The surface covered by the binder was a stretch of β-strands and adjoining loops on a bacterial VOC family protein. It offered leucine, tyrosine and tryptophan side chains for packing, interspersed with histidines and charged residues, many of them acidic.

Target sequence: MAVVGIHHVLVETHNFGKSAKFWQELGWRLVEDHGDSGKLVARGGGAYIWLNEVAPSRKPSVDIYFDVTDSDGFVPKSPVEIVEPFTSTHWGTKVMQVRDPDGRIVTLQAH

The binder was a 64-residue minibinder with two helices, the first of which made most of the contacts.

Starting sequence: SRREIRQLRAALFYLIFVYGDTLWRRRRATRDPEEAAEVAAAQAEVYRRRKEKWRRLEELLREQ

A model of the two together, with the target as the first chain:
């Protein structure tokens, strides 16, 4: 079992309008616009961006959601630190969180 | 419109279940009290934004 790709990227911003313009100028298409969040898709396909506005007091992050093929067979070893093993989500998948050597949390999703 | 309703339902789903779940797991995983407080504030903001979007959805459904 292994990571097979990126499902989507959660991008936080202090200003949705300005950030959406930035991504569209790079060639992304804003296919959903909710005023304070939206969905951006690339012309060639692949992972989408969910752009999410956050309060000015919060440092904006970029969170990557990876796809894995099978939650039952995935047993990562050092240097992968398991923070949370696969547990069910409310939308019918399983999610594991791991920590990289820099302390960054990475989300793995199994369908 | 039906498109606006569908998109608003998608936004609510992401806000509640994907973003909310990310914050909940981050809060549970963090060992830094400052990060924990920051995540808790973000969770409160999610709750507020969720209520605003639910009210808008109700308005659109009544107009249908």
């Amino acid at each position: 079992m292994a990571v097979v790709g990126i499902h989507h990227v959660l991008v936080e911003t202090h200003n949705f309008g300005k950030s959406a313009k930035f991504w569209q100028e790079l060639g992304w298409r804003l296919v959903e616009d909710h005023g304070d969040s939206g969905k951006l898709v690339a012309r060639g396909g692949g992972a989408y961006i969910w752009l999410n506005e956050v309060a000015p007091s919060r440092k904006p992050s970029v969170d990557i959601y990876f796809d894995v093929t099978d939650s039952d067979g995935f047993v990562p070893k050092s240097p992968v630190e398991i923070v949370e093993p696969f547990t069910s989500t409310h939308w019918g998948t399983k999610v594991m969180q791991v920590r990289d050597p820099d302390g960054r949390i990475v989300t793995l999703q199994a369908h | 419109s039906r498109r606006e309703i569908r998109q608003l339902r998608a936004a609510l789903f992401y806000l509640i279940f994907v973003y909310g779940d990310t914050l909940w797991r981050r809060r549970r995983a963090t060992r830094d009290p400052e990060e924990a407080a920051e995540v808790a504030a973000a969770q409160a903001e999610v709750y507020r934004r969720r209520k605003e979007k639910w009210r808008r959805l109700e308005e659109l459904l009544r107009e249908q």

All structures and outcomes here were computational predictions, unchecked by experiment. Each step mutated the current lead, meaning the best design so far, which at first was the starting design.

Step 1 set R25P against the current lead, and predicted binding strongly favored the lead. In helix 1, binder R25 had formed a salt bridge with target E84, hydrogen-bonded to T87 and rested against V95 and Q97. The variant could not be placed reliably on the target. Proline lacks both arginine's reach and a backbone NH, so it probably disturbed the helix as well as these contacts.

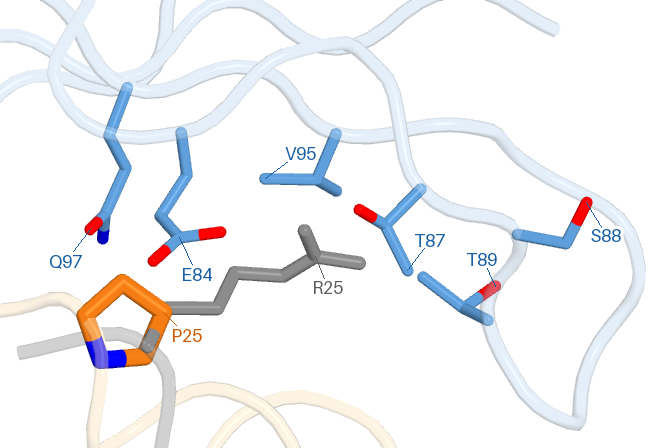
R25P near target E84, T87, V95 and Q97, with the old side chain gray, the new one orange and target residues blue. Only one of the repeated predictions is pictured each time, with dashes for its possible hydrogen bonds; only those that persist from model to model count as bonds in the text.

In step 2, the Y14D variant's affinity was estimated to be far below the current lead's. Binder Y14, on helix 1, had lain against target H8, L10 and W50 and hydrogen-bonded to H8. No dependable binding mode emerged with aspartate, plausibly because a short, charged group suited this largely nonpolar patch poorly.

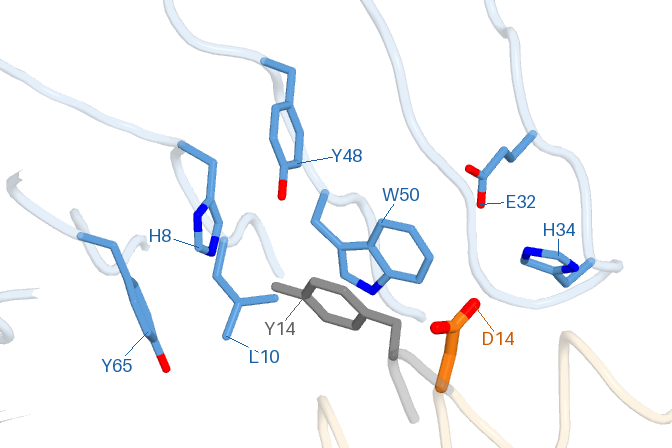
Y14D with target H8, L10 and W50.

Step 3 brought V18D, which hurt predicted binding. Binder V18, one helical turn further along, had touched target Y65. The variant's placement was uncertain, but stripping water from a carboxylate beside an aromatic ring was a likely cost.

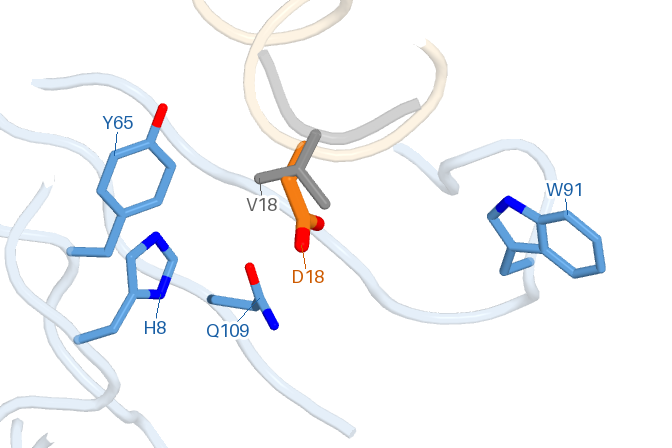
V18D with target H8, Y65 and W91.

In step 4, A11I was predicted to be strongly affinity-lowering. Binder A11 in helix 1 had sat against target H34, and the isoleucine variant found no convincing fit. There may have been little room beyond a methyl group.

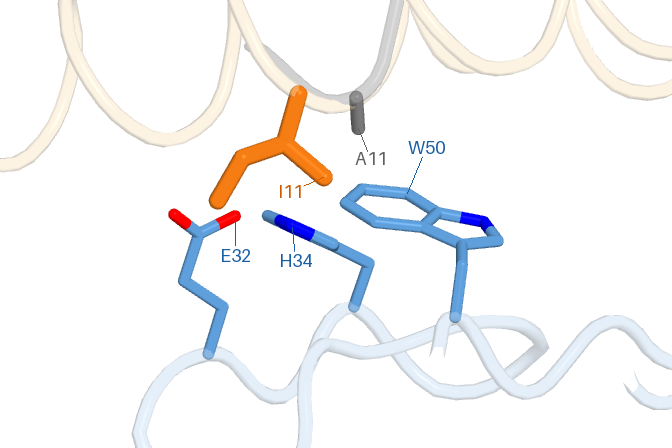
A11I overlaid on the earlier design's pose, with target E32, H34 and W50.

Step 5 introduced Y14F and R31F together, and the result was a steep decline in computed binding. One mutation removed the hydroxyl from binder Y14, the hydrogen-bond partner of target H8. The other replaced a loop arginine that had no lasting target contact. The complex was poorly defined, and this step alone could not separate their effects.

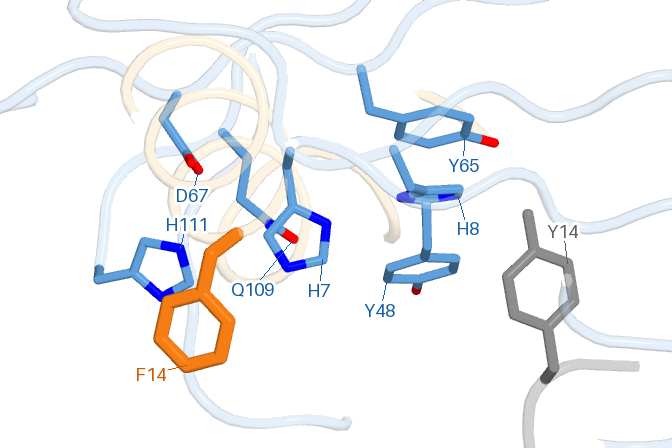
Y14F overlaid on the earlier design's pose, with target H8, Y48 and Y65.

With Y14F alone, in step 6, the binder's modelled hold tightened greatly, and this variant became the current lead. The ring left target H8, kept L10 and W50, and gained H34, S37 and N52. Binder V18 switched from target Y65 to W50, and binder Y19 added packing against target E12 and N52, although binder R25 lost its bridge to target E84. Shedding the hydroxyl apparently let the helix settle differently. This also implicated R31F in the previous decline, for reasons the contacts did not explain.

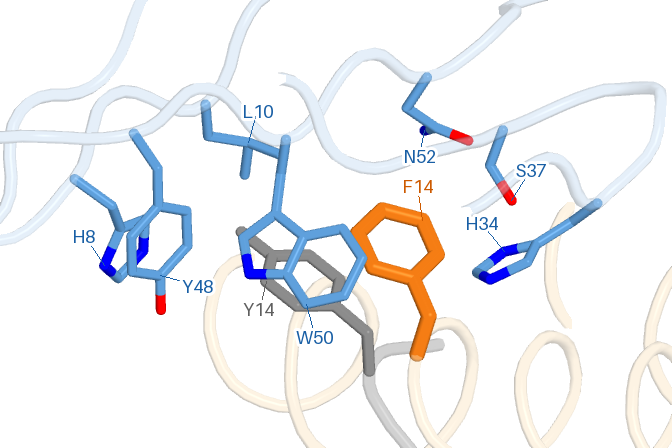
Y14F with target H8, L10, H34, S37, W50 and N52.

Step 7 set V18I plus V39I against the current lead, and the advantage in predicted binding went to the variant. Both mutations were carried forward. Binder I18, one carbon larger than valine, kept target W50 and also reached W91. In helix 2, binder V39 had only grazed target R58, and I39 made no persistent contact. Binder R25 lost its packing against target Q97. Spanning both tryptophans was a plausible source of the gain, but neither mutation was tried alone.

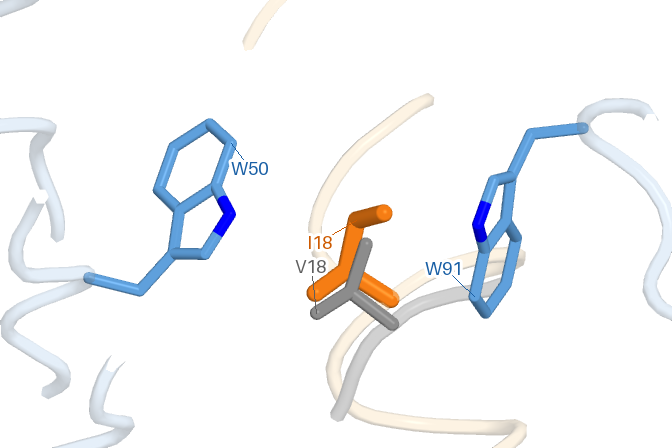
V18I with target W50 and W91.

In step 8, the E38D variant's affinity was estimated to be close to that of the current lead, which was retained. Binder E38 in helix 2 had formed a salt bridge with target R58 at the start but by now merely brushed it. The shorter aspartate did likewise, so little seemed to be at stake.

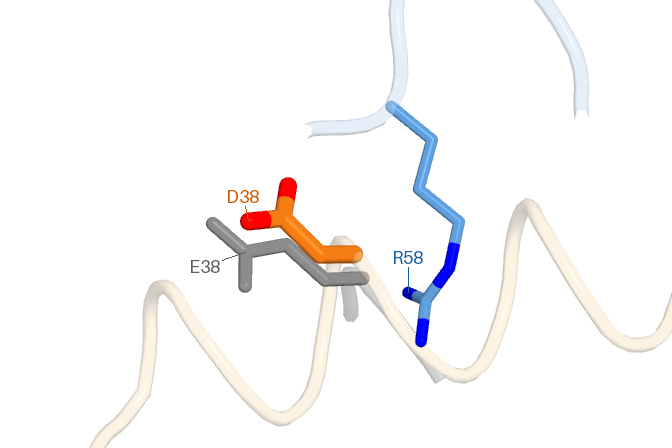
E38D with target R58.

Step 9 turned to F14M, which badly hurt predicted binding. Methionine kept target W50 and N52 but gave up L10, H34 and S37. Binder I18 also lost target W91, while binder R25 regained target Q97. A slender, flexible chain apparently could not fill the site as the broad ring had, despite also being hydrophobic.

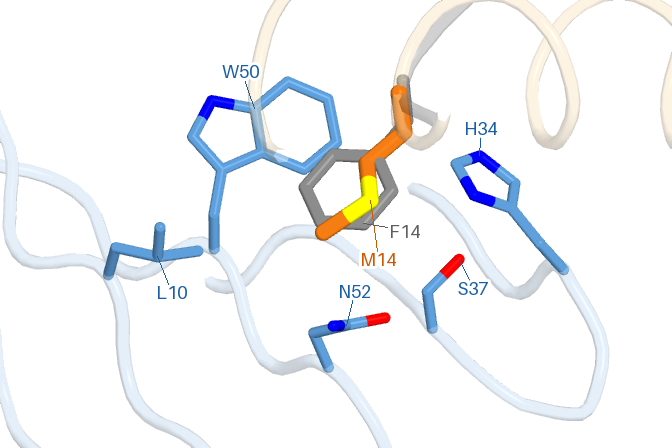
F14M with target L10, H34, S37, W50 and N52.

In step 10, A11Q was computed to be sharply affinity-lowering. Binder A11 still lay against target H34, whereas the variant had no trustworthy placement. A polar replacement had now fared as poorly as a nonpolar one, pointing to size as the likely problem.

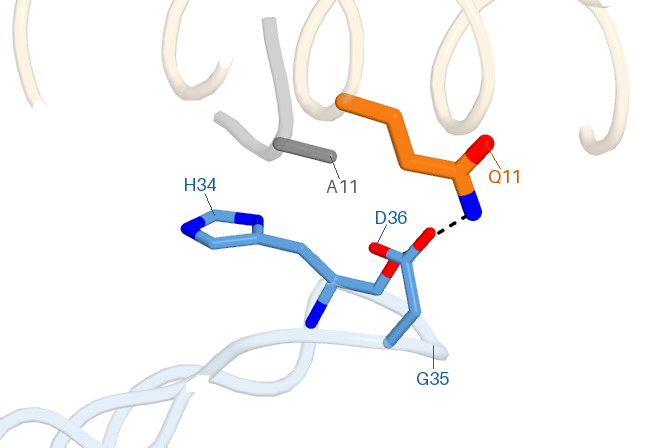
A11Q with target H34, G35 and D36.

Introducing R25Y and R28A in step 11 gave a decline in predicted binding. Binder Y25 kept target V95 and added Q97, but lacked the arginine's hydrogen bonds to T87 and the S88 backbone. A turn along helix 1, binder A28 forfeited a salt bridge to target E84. The added packing seemingly did not repay these polar losses, though each mutation's share was unknown.

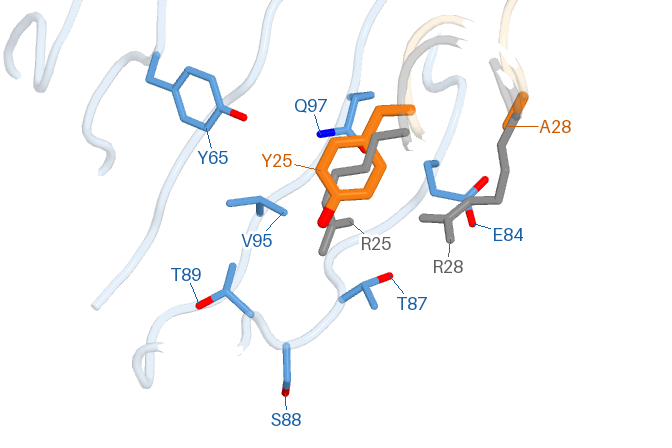
R25Y and R28A with target E84, T87, S88, V95 and Q97.

With R49L, in step 12, the binder's predicted hold loosened. From helix 2, binder R49 had paired with the charge of target D36 and hydrogen-bonded to N52 and the E53 backbone. Leucine made no stable contact. Binder A11 and F14 also lost target H34, and binder F17 lost target W91, suggesting that the arginine helped seat the other helix.

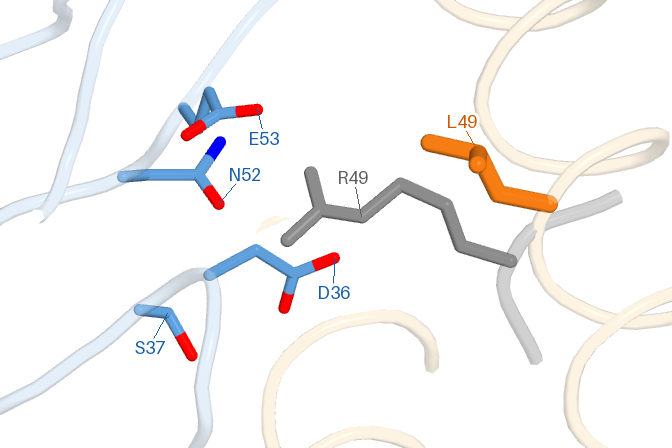
R49L with target D36, N52 and E53.

Step 13 compared Y19E with the current lead, and the lead had a large advantage in computed binding. Binder Y19 on helix 1 had nestled against target L10, E12 and N52, with a hydrogen bond to E12. No reliable complex emerged for the variant. Glutamate removed the ring and probably put a negative charge beside that acidic partner.

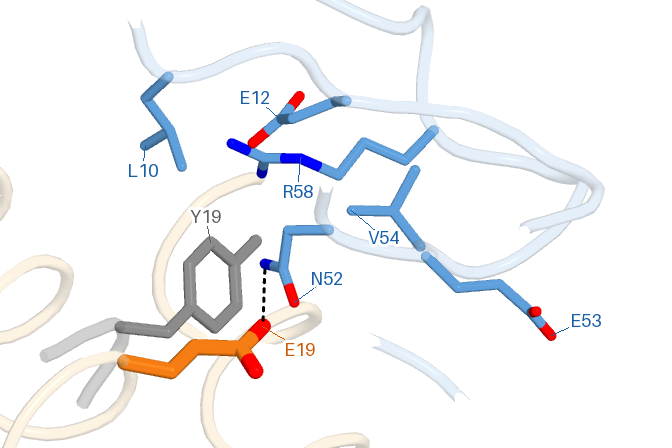
Y19E with target L10, E12 and N52.

In step 14, the T22F variant's affinity was estimated to be higher than the current lead's, and it took over as lead. Binder T22 in helix 1 had touched target L10 and hydrogen-bonded to Y65. Phenylalanine gave up that bond but packed against both L10 and D63. Covering more surface presumably outweighed the loss.

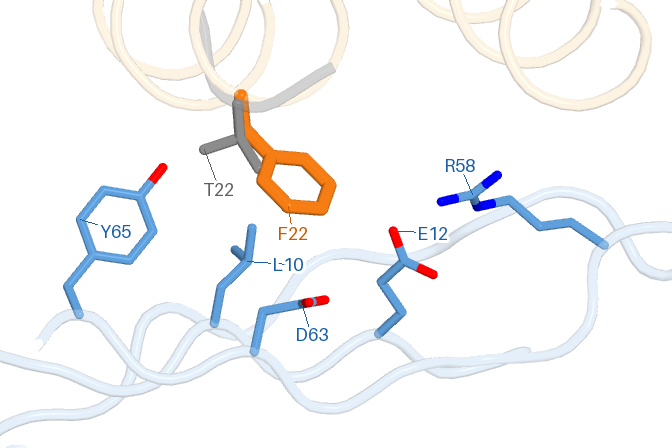
T22F with target L10, D63 and Y65.

Step 15 concerned R26E, which severely hurt modelled binding. Binder R26 in helix 1 had made a salt bridge with target D63, leaned on I105 and hydrogen-bonded to its backbone. The variant's position was unresolved, but reversing the charge likely turned attraction into repulsion.

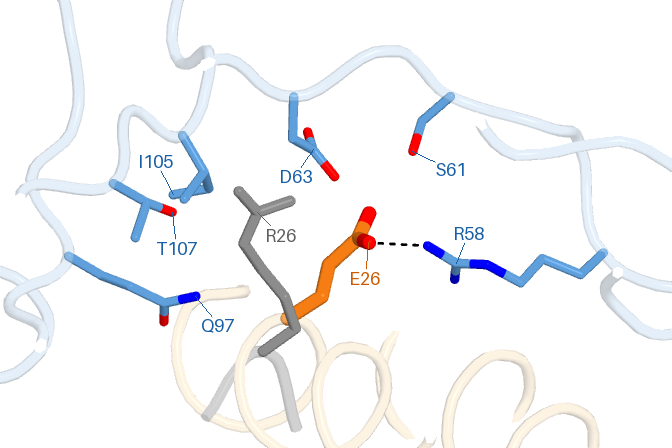
R26E with target D63 and I105.

In step 16, F17N was predicted to be affinity-preserving, and the current lead stayed. Binder F17 on helix 1 had rested on target H90; asparagine touched both H90 and W91, and binder R31 gained a salt bridge to target E81. A ring appeared dispensable here.

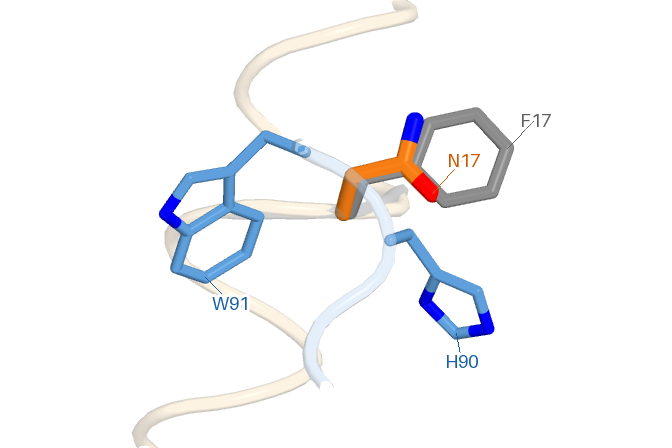
F17N with target H90 and W91.

The best design overall came from step 14. It carried Y14F, V18I, T22F and V39I, and was predicted to bind far better than the start, through a confidently modelled interface.

Final sequence: SRREIRQLRAALFFLIFIYGDFLWRRRRATRDPEEAAEIAAAQAEVYRRRKEKWRRLEELLREQ

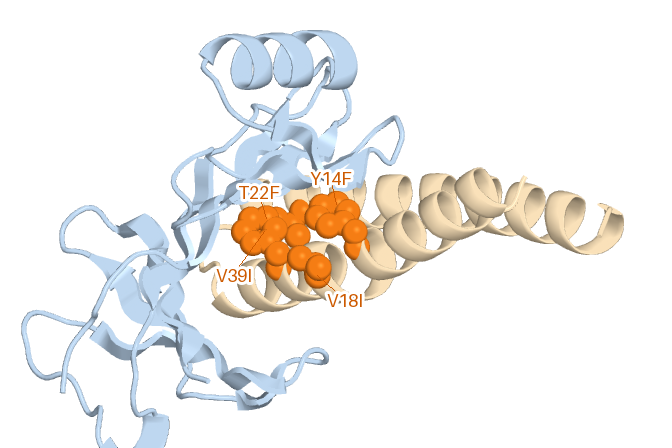
The final complex, with the target pale blue, the binder pale orange and side chains that differ from the start as orange spheres.

For this target, the predictions favored a nonpolar center on binder helix 1: phenylalanine at 14 against target L10 and W50, phenylalanine at 22 against target L10 and D63, and a branched hydrophobic residue at 18 beside the tryptophans. They also favored keeping binder Y19 bonded to target E12 and a small alanine at 11 against target H34. Around this center, they preferred binder arginines at 26 and 49, facing target D63 and D36 respectively, and the pair at 25 and 28 near target E84. Binder positions 17 and 38 each tolerated the one change tried.

The predictions disfavored acidic residues at binder positions 14, 18, 19 and 26, bulk at 11, proline at 25, methionine in place of F14, and replacing the interface arginines with uncharged side chains. Phenylalanine at loop position 31 was also best avoided, at least alongside F14.